The target is the transcriptional activator HlyU from Glaciecola.

Target sequence: MDLKKLENSSKEAESLLKTLANSNRLMILCYLIKGPMTVSGLSESLALSQSAVSQHLLRLKQSNIVLVESKGKHAWYRIDSAEVTALMAVIQLIYCRNEEDLL

Starting nanobody, numbered sequentially along the chain: QVQLVESGGGSVQAGGSLRLSCAASGSISDFLYMGWYRQAPGKQRELVAAIVNVGIIVYADFVKGRFTISRDNAKNTVYLQMNSLKPEDTAVYYCKALDLYPPPGRERPHYWGQGTQVTVSS

Every structure and binding effect described here is inferred by computation, and none has been measured.

Mutant p.Val52Leu — predicted effect: unfavorable for binding. Leucine lengthens a hydrophobic side chain in the binder's CDR2 by one carbon. Neither the starting design nor the mutant can be placed reliably on the target, so there are no contacts to explain the difference. The starting design remains the best design so far.

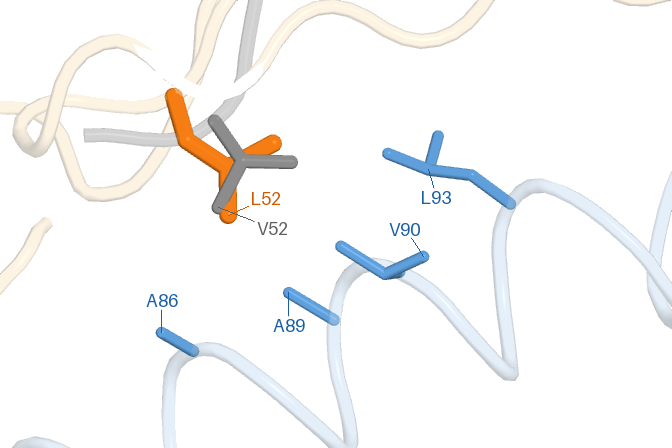
The site of p.Val52Leu with target Ala86, Ala89, Val90 and Leu93; in the close-ups, the old side chain is gray, the new one orange and the target's residues blue. Each close-up shows one of several predicted models, with close polar atoms joined by dashes; the text goes by what most predictions agree on, which may be fewer bonds.

In the p.Leu32Ile + p.Tyr33Arg + p.Gly105Thr mutant, the predicted bond with the target is weaker than in the best design so far. CDR1 has one side chain reshaped and an aromatic ring exchanged for a positive charge, while CDR3 loses a flexible glycine. The binding position stays uncertain, and the three effects cannot be separated.

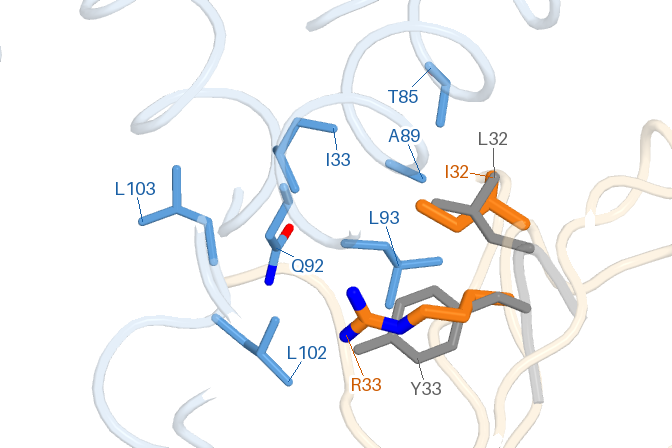
The mutations p.Leu32Ile and p.Tyr33Arg, with target residues including Thr85, Ala89, Leu93 and Leu103.

With p.Asn53Asp + p.Val58Ile + p.Arg108Tyr + p.His110Ile, the binder is expected to hold the target less firmly. CDR2 gains an acid and a little bulk, and CDR3 becomes more hydrophobic and less positive. Without a dependable model of the complex, no single mutation can be blamed.

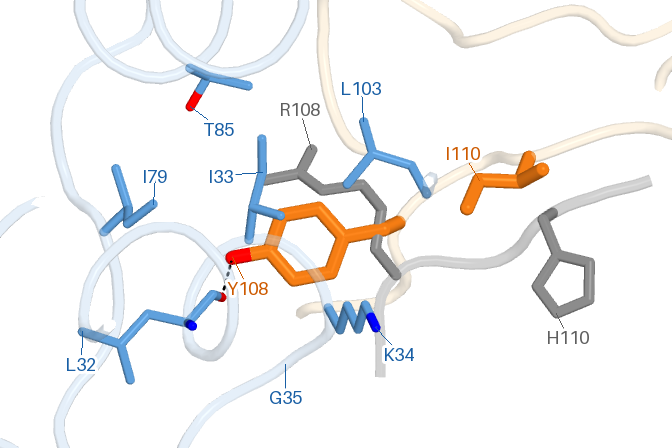
The mutations p.Arg108Tyr and p.His110Ile, with target residues including Ile33, Lys34, Thr85 and Leu103.

Benchmarked against the best design so far, the p.Arg108Tyr mutant ranks lower for predicted binding. This isolates one mutation from the previous set: replacing the long, charged CDR3 arginine with an aromatic ring is unfavorable by itself. The binder's placement is still too uncertain to show why.

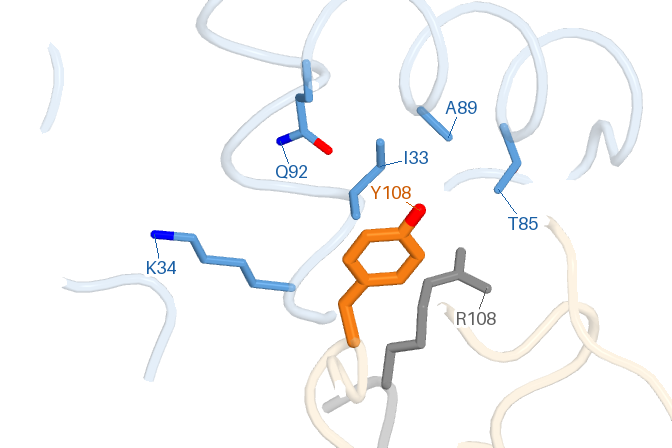
The site of p.Arg108Tyr, with target Ile33, Lys34, Thr85, Ala89 and Gln92.

Mutant p.Val52Thr + p.Tyr59Leu + p.Arg108Gly — predicted effect: unfavorable for binding. In CDR2, threonine keeps valine's branched shape but adds a hydroxyl, and leucine replaces a ring. In CDR3, position 108 loses its side chain altogether. Any of these could be responsible, and there are no trustworthy contacts to decide among them.

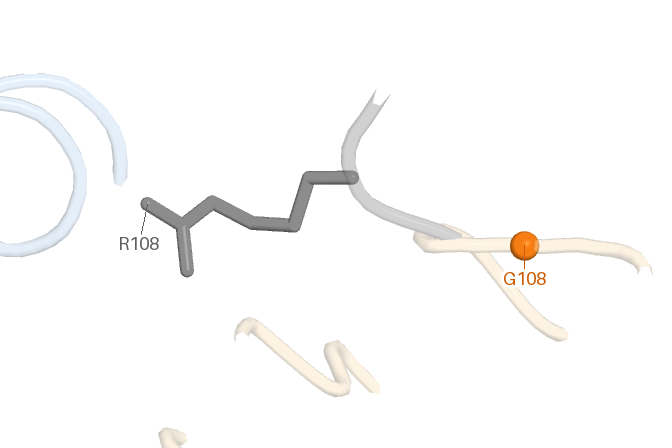
The site of p.Arg108Gly, with the old binder laid onto the new pose and no target residue close enough to draw.

In the p.Arg108Asp mutant, the modelled bond with the target is weaker than in the best design so far. The CDR3 side chain is shortened and its charge reversed, and the complex remains ill defined. Since both tyrosine and aspartate fare worse, arginine's reach or positive charge may be useful here.

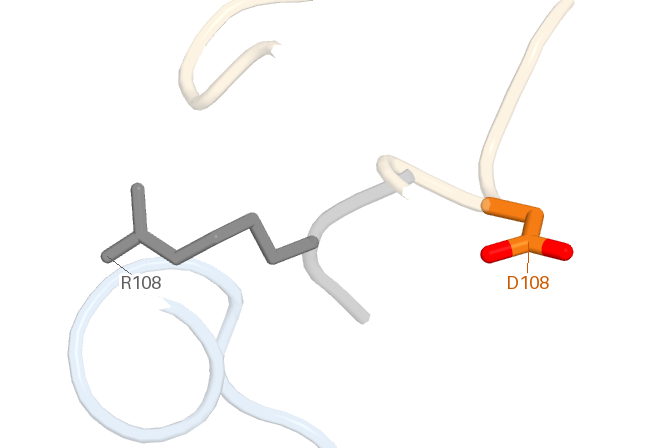
The site of p.Arg108Asp, with the old binder laid onto the new pose and no target residue within drawing range.

With p.Val52Phe, the binder is predicted to hold the target less firmly. Phenylalanine, like leucine, adds hydrophobic bulk to this CDR2 position. The two results suggest a limit on size, although no reliable structure is available to show a clash.

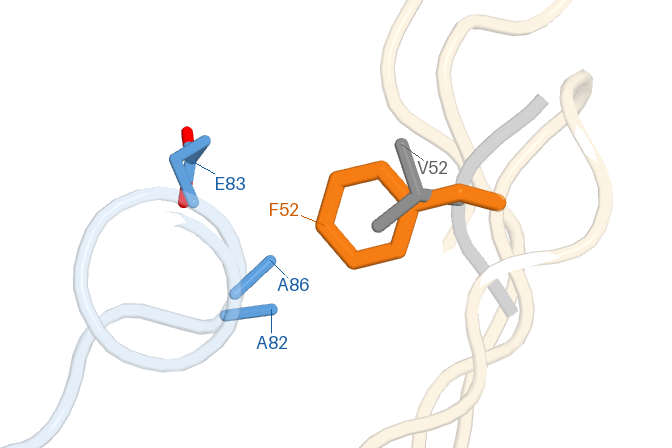
The site of p.Val52Phe, with the old binder laid onto the new pose, and target Ala82, Glu83 and Ala86.

Compared with the best design so far, the p.Val52Gly + p.Gly105Asp + p.Arg106Phe mutant ranks lower for predicted binding. Here CDR2 loses the valine side chain, while CDR3 gains an acid and trades a positive charge for a ring. The binder again finds no convincing position, so the cause is unresolved. None of the mutations up to this point is carried forward.

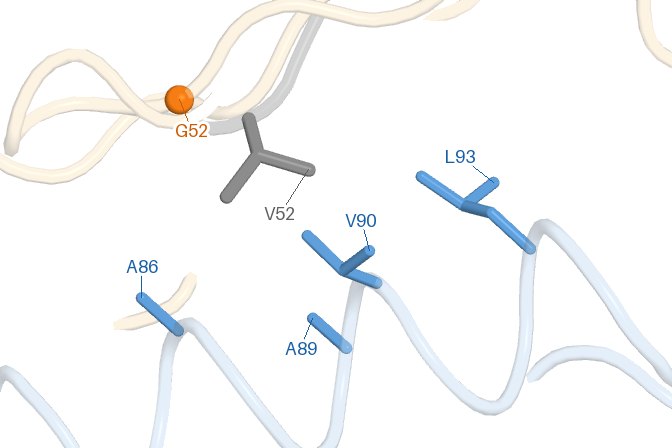
The site of p.Val52Gly, with target Ala86, Ala89, Val90 and Leu93.

Mutant p.Leu98Val — predicted effect: favorable for binding. The model now settles on a placement for the binder, yet the new valine in CDR3 makes no consistent contact with the target. The benefit is therefore probably indirect: a shorter side chain near the base of the loop may let CDR3 adopt a more suitable shape. This mutant becomes the best design so far.

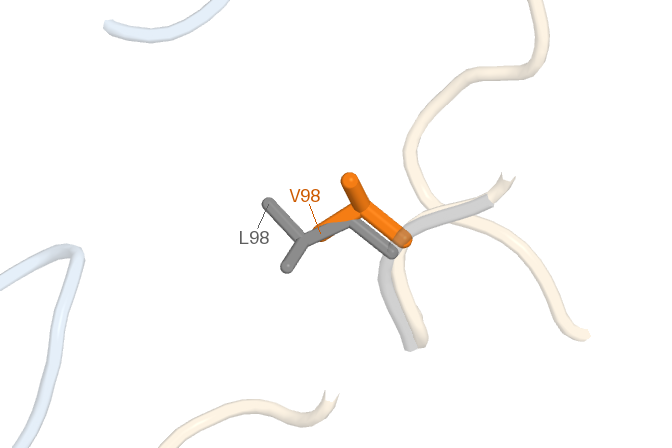
The site of p.Leu98Val, with no target residue near enough to draw.

In the p.Arg106Glu mutant, the predicted bond with the target is about as strong as in the best design so far. The CDR3 arginine only grazes target Pro36, and the glutamate grazes Gly35 and Pro36 in the same target loop. Neither has a charged partner, which may explain why reversing the charge matters so little. The mutation is not retained at this step.

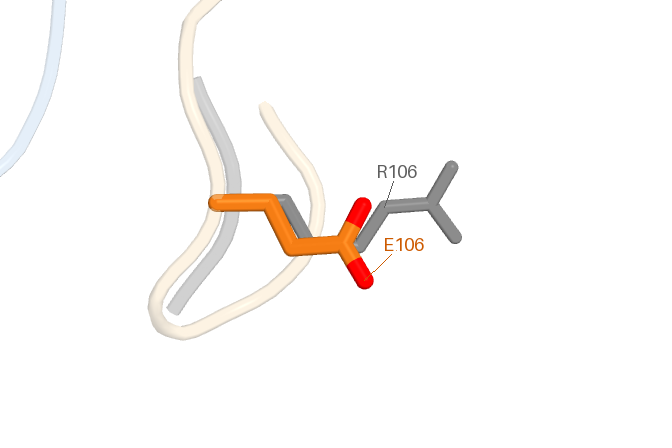
The site of p.Arg106Glu, with no target residue close enough to show.

With p.Val58Phe + p.Arg106Val + p.Glu107Leu, the binder is expected to hold the target far less firmly, and its placement becomes uncertain again. Before the mutations, Val58 in CDR2 rests against the target's helical Leu93 and Ile94, while Arg106 and Glu107 in CDR3 only brush the stretch from target Lys34 to Pro36. A phenylalanine ring could crowd the hydrophobic contact that valine makes, but the CDR3 mutations may also contribute.

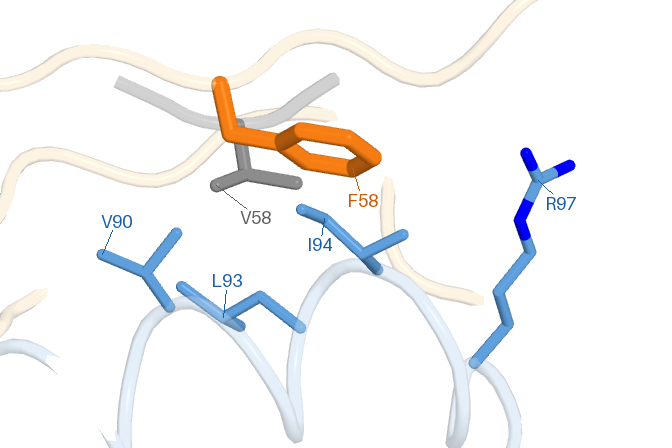
The site of p.Val58Phe, with target Val90, Leu93, Ile94 and Arg97.

Benchmarked against the best design so far, the p.Glu107Arg mutant ranks far lower for predicted binding. The binder's glutamate makes only light contact with target Lys34 and Gly35, yet with arginine there the complex can no longer be modelled reliably. A long, positive side chain may be repelled by Lys34 or may disturb CDR3. A position with little contact can still be sensitive to what replaces it.

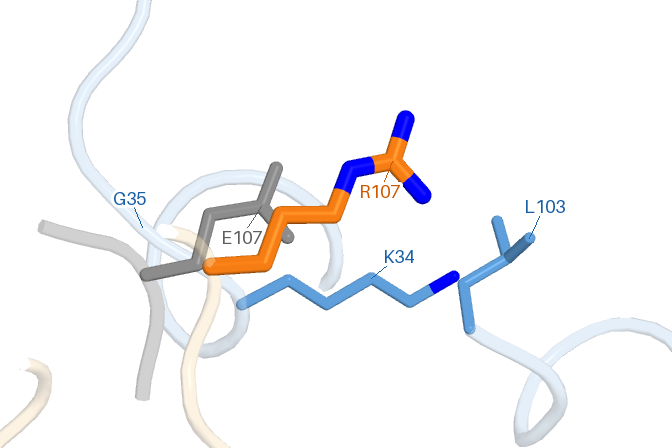
The site of p.Glu107Arg, with target Lys34, Gly35 and Leu103.

Mutant p.His110Val — predicted effect: favorable for binding. The CDR3 histidine has no lasting contact with the target, and valine just reaches Leu103, the target's C-terminal residue. The larger changes occur elsewhere. Binder Tyr33 and Lys96 gain hydrogen bonds to the Leu103 backbone, and binder Asp61 forms a salt bridge with target Arg97.

In exchange, binder Tyr37 leaves target Leu102, binder Gln44 loses its hydrogen bond to target Glu100, and binder Arg45 loses a backbone hydrogen bond with target Glu99. The small hydrophobic valine seems to favor a different arrangement of the target's tail, with its end held by the binder. This mutant is now the best design so far.

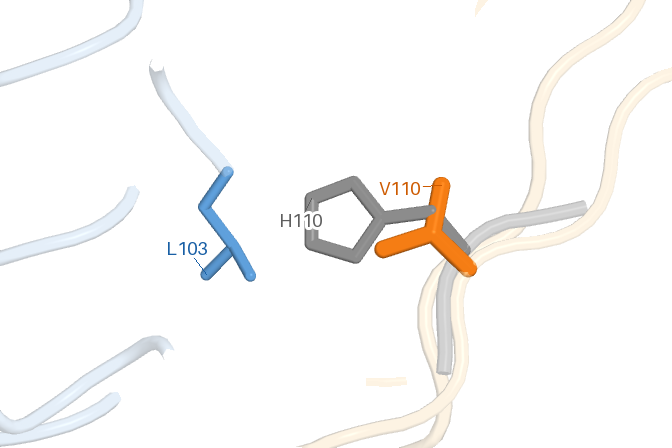
The site of p.His110Val, with target Leu103.

In the p.Val54Thr + p.Gly105Trp + p.Glu107Pro mutant, the predicted bond with the target is stronger than in the best design so far. Gly105 in CDR3 only skims target Pro36. Tryptophan lies against Pro36 and spreads over the strand residues Leu67, Val68, Glu69, Trp76, Tyr77 and Arg78, forming a hydrogen bond to Glu69. Its broad ring can cover both nonpolar groups and the carbon stems of charged side chains, while its NH serves as a donor.

Pro107 sits lightly against target Lys34, Gly35 and Pro36 and may stiffen the loop; evidently this position does not require a negative charge. In CDR2, Thr54 makes less contact with target Ala86 than valine does. Binder Arg45 gains contact and a salt bridge with target Glu99, while the Asp61 salt bridge and the contact of binder Arg108 with target Leu103 disappear. Tryptophan is the likeliest source of the gain, though it is not tested alone. All three mutations are carried forward.

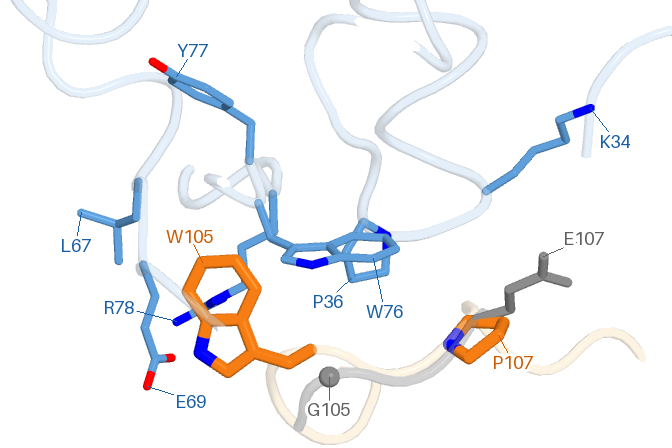
The mutations p.Gly105Trp and p.Glu107Pro, with target Lys34, Pro36, Leu67, Glu69, Trp76, Tyr77 and Arg78.

With p.Ile57Thr, the binder is predicted to hold the target about as firmly as before. Neither side chain at this CDR2 position engages the target consistently, so making it smaller and more polar apparently costs little and adds little. The best design so far keeps isoleucine.

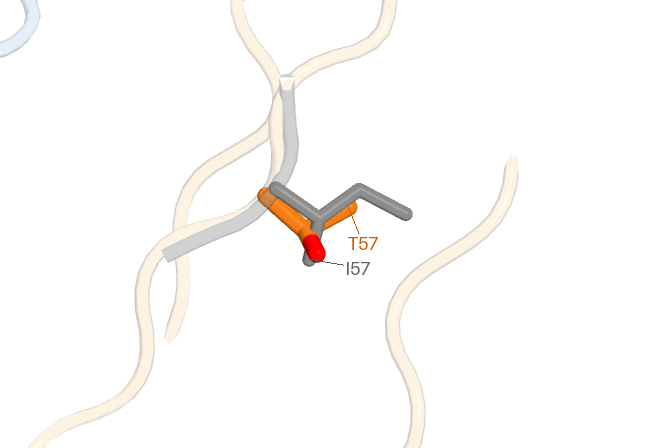
The site of p.Ile57Thr, with no target residue within drawing range.

Set against the best design so far, the p.Asp30Ser mutant ranks about equally for predicted binding. Neither aspartate nor serine at this CDR1 position makes a persistent target contact. Elsewhere, target Leu103 gains contact with binder Arg108 and loses its packing against binder Tyr33, an exchange that may roughly cancel. The best design so far is unchanged.

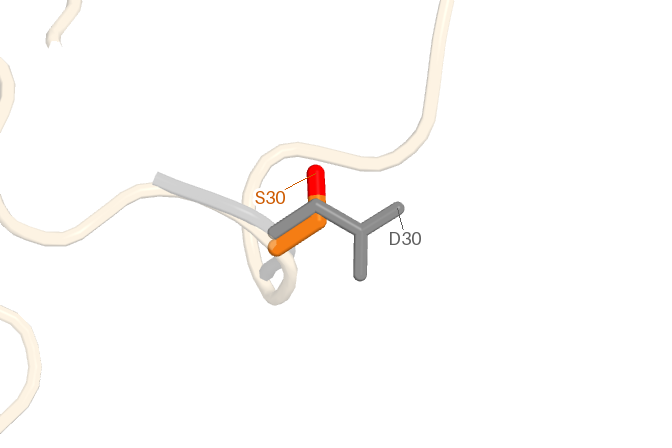
The site of p.Asp30Ser, with no target residue near enough to show.

Mutant p.Val52Ile + p.Val98Asn + p.Trp105Gly + p.Arg106Glu — predicted effect: strongly unfavorable for binding. Removing the tryptophan erases the broad contact with the target's strands and the hydrogen bond to Glu69, leaving glycine in faint contact with Pro36 and Lys71. Binder Val98, which by now nestles against target Leu103, becomes a polar asparagine that hardly reaches it.

Ile52 keeps valine's contact with target Val90 and adds Ala86, but binder Leu32 loses its own contact with Ala86. Glu106 stays peripheral, as it does when tested alone. The loss of tryptophan is the most plausible main cause, with Asn98 possibly adding to it, but neither is isolated. The mutant is set aside.

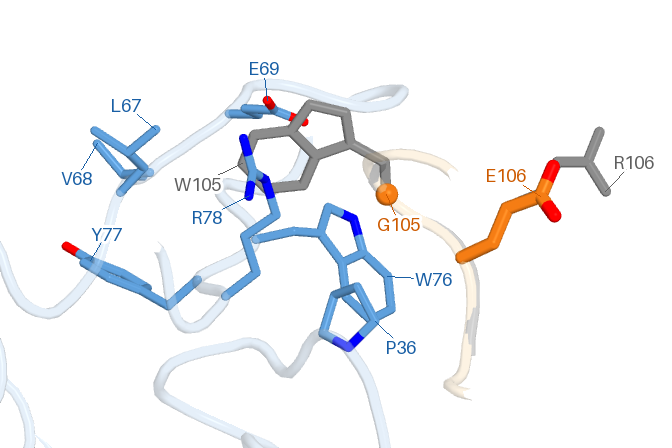
The mutations p.Trp105Gly and p.Arg106Glu, with target Pro36, Leu67, Val68, Glu69, Trp76, Tyr77 and Arg78.

In the p.Asp30Ser + p.Met34Val + p.Val98Pro + p.Arg106Glu mutant, the computed bond with the target is stronger than in the best design so far. Positions 30 and 34 in CDR1 have no regular target contact before or after. Pro98 preserves valine's nonpolar contact with target Leu103, and Glu106, like arginine, only brushes Gly35 and Pro36. Binder Arg108 regains contact with Leu103, while binder Arg45 loses its contact and salt bridge with target Glu99.

These contacts do not clearly explain the gain. The mutations at 30 and 106 are each about neutral alone in earlier designs, which points tentatively to Val34 or Pro98, perhaps acting through loop shape. All four are carried forward.

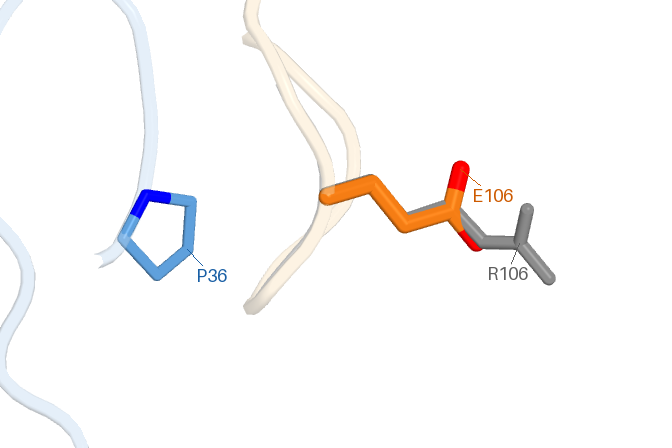
The site of p.Arg106Glu, with target Pro36.

With p.Leu32Val, the binder is expected to hold the target about as firmly as the best design so far does. The CDR1 leucine lies against the target's helical Thr85 and Ala89; valine keeps Thr85 but trades Ala89 for Leu103. Binder Leu100 also gains contact with target Ala82, and binder Arg108 gains contact with Lys34 and a hydrogen bond to Thr85. These additions bring no clear predicted benefit, and leucine stays.

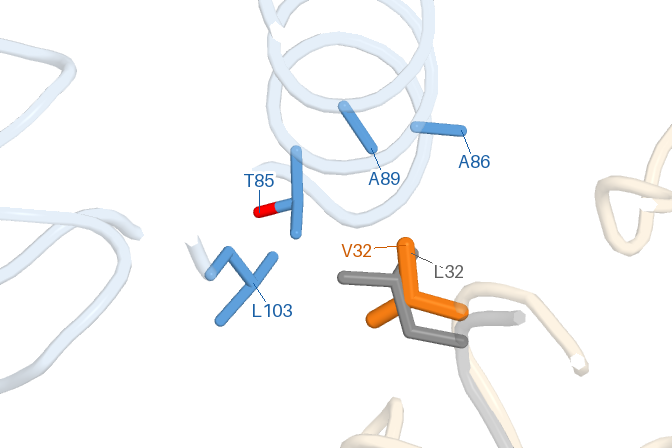
The site of p.Leu32Val, with target Thr85, Ala86, Ala89 and Leu103.

The best design overall differs from the start by p.Asp30Ser + p.Met34Val + p.Val54Thr + p.Leu98Pro + p.Gly105Trp + p.Arg106Glu + p.Glu107Pro + p.His110Val. Its predicted binding is far better than that of the starting design, and its interface is modelled with confidence.

Final sequence: QVQLVESGGGSVQAGGSLRLSCAASGSISSFLYVGWYRQAPGKQRELVAAIVNTGIIVYADFVKGRFTISRDNAKNTVYLQMNSLKPEDTAVYYCKAPDLYPPPWEPRPVYWGQGTQVTVSS

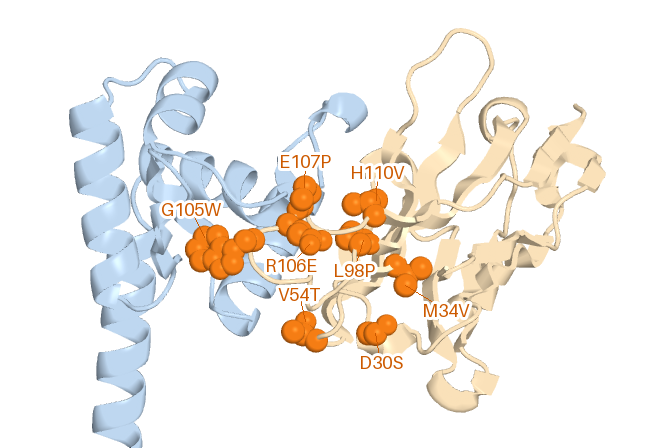
The whole final complex, with the target in pale blue, the binder in pale orange and the side chains that differ from the start as orange spheres.

The predictions favor a binder that engages three regions of this target. The first is a largely hydrophobic helical face. Binder Leu32 covers target Thr85 and Ala89, Val52 and Ile56 meet Val90, and Tyr33, Ala50, Val58 and the framework residue Leu47 gather around Leu93, with Val58 also reaching Ile94. Mostly small or medium aliphatic side chains suit this face. Valine is preferred at 52, and either leucine or valine serves at 32.

The second is the target's strand surface beside Pro36, where the predictions favor tryptophan at binder position 105 for its broad ring and its hydrogen bond to Glu69. Nearby, proline is accommodated at 107, and 106 accepts either charge. Arginine is worth keeping at 108, where the final model shows hydrogen bonds to the backbones of target Ile33 and Lys34.

The third is the target's terminal Leu103. Binder Tyr33 and Lys96 form hydrogen bonds to its backbone, while Tyr33, Pro98 and Arg108 lie against it. Compact nonpolar residues are favored at 98 and 110, probably in part for how they shape CDR3.

The predictions argue against leucine or phenylalanine at 52, arginine at 107, and tyrosine or aspartate at 108. Phenylalanine at 58, asparagine at 98 and a return to glycine at 105 are also best avoided, though the evidence against them comes only from mutants with several mutations.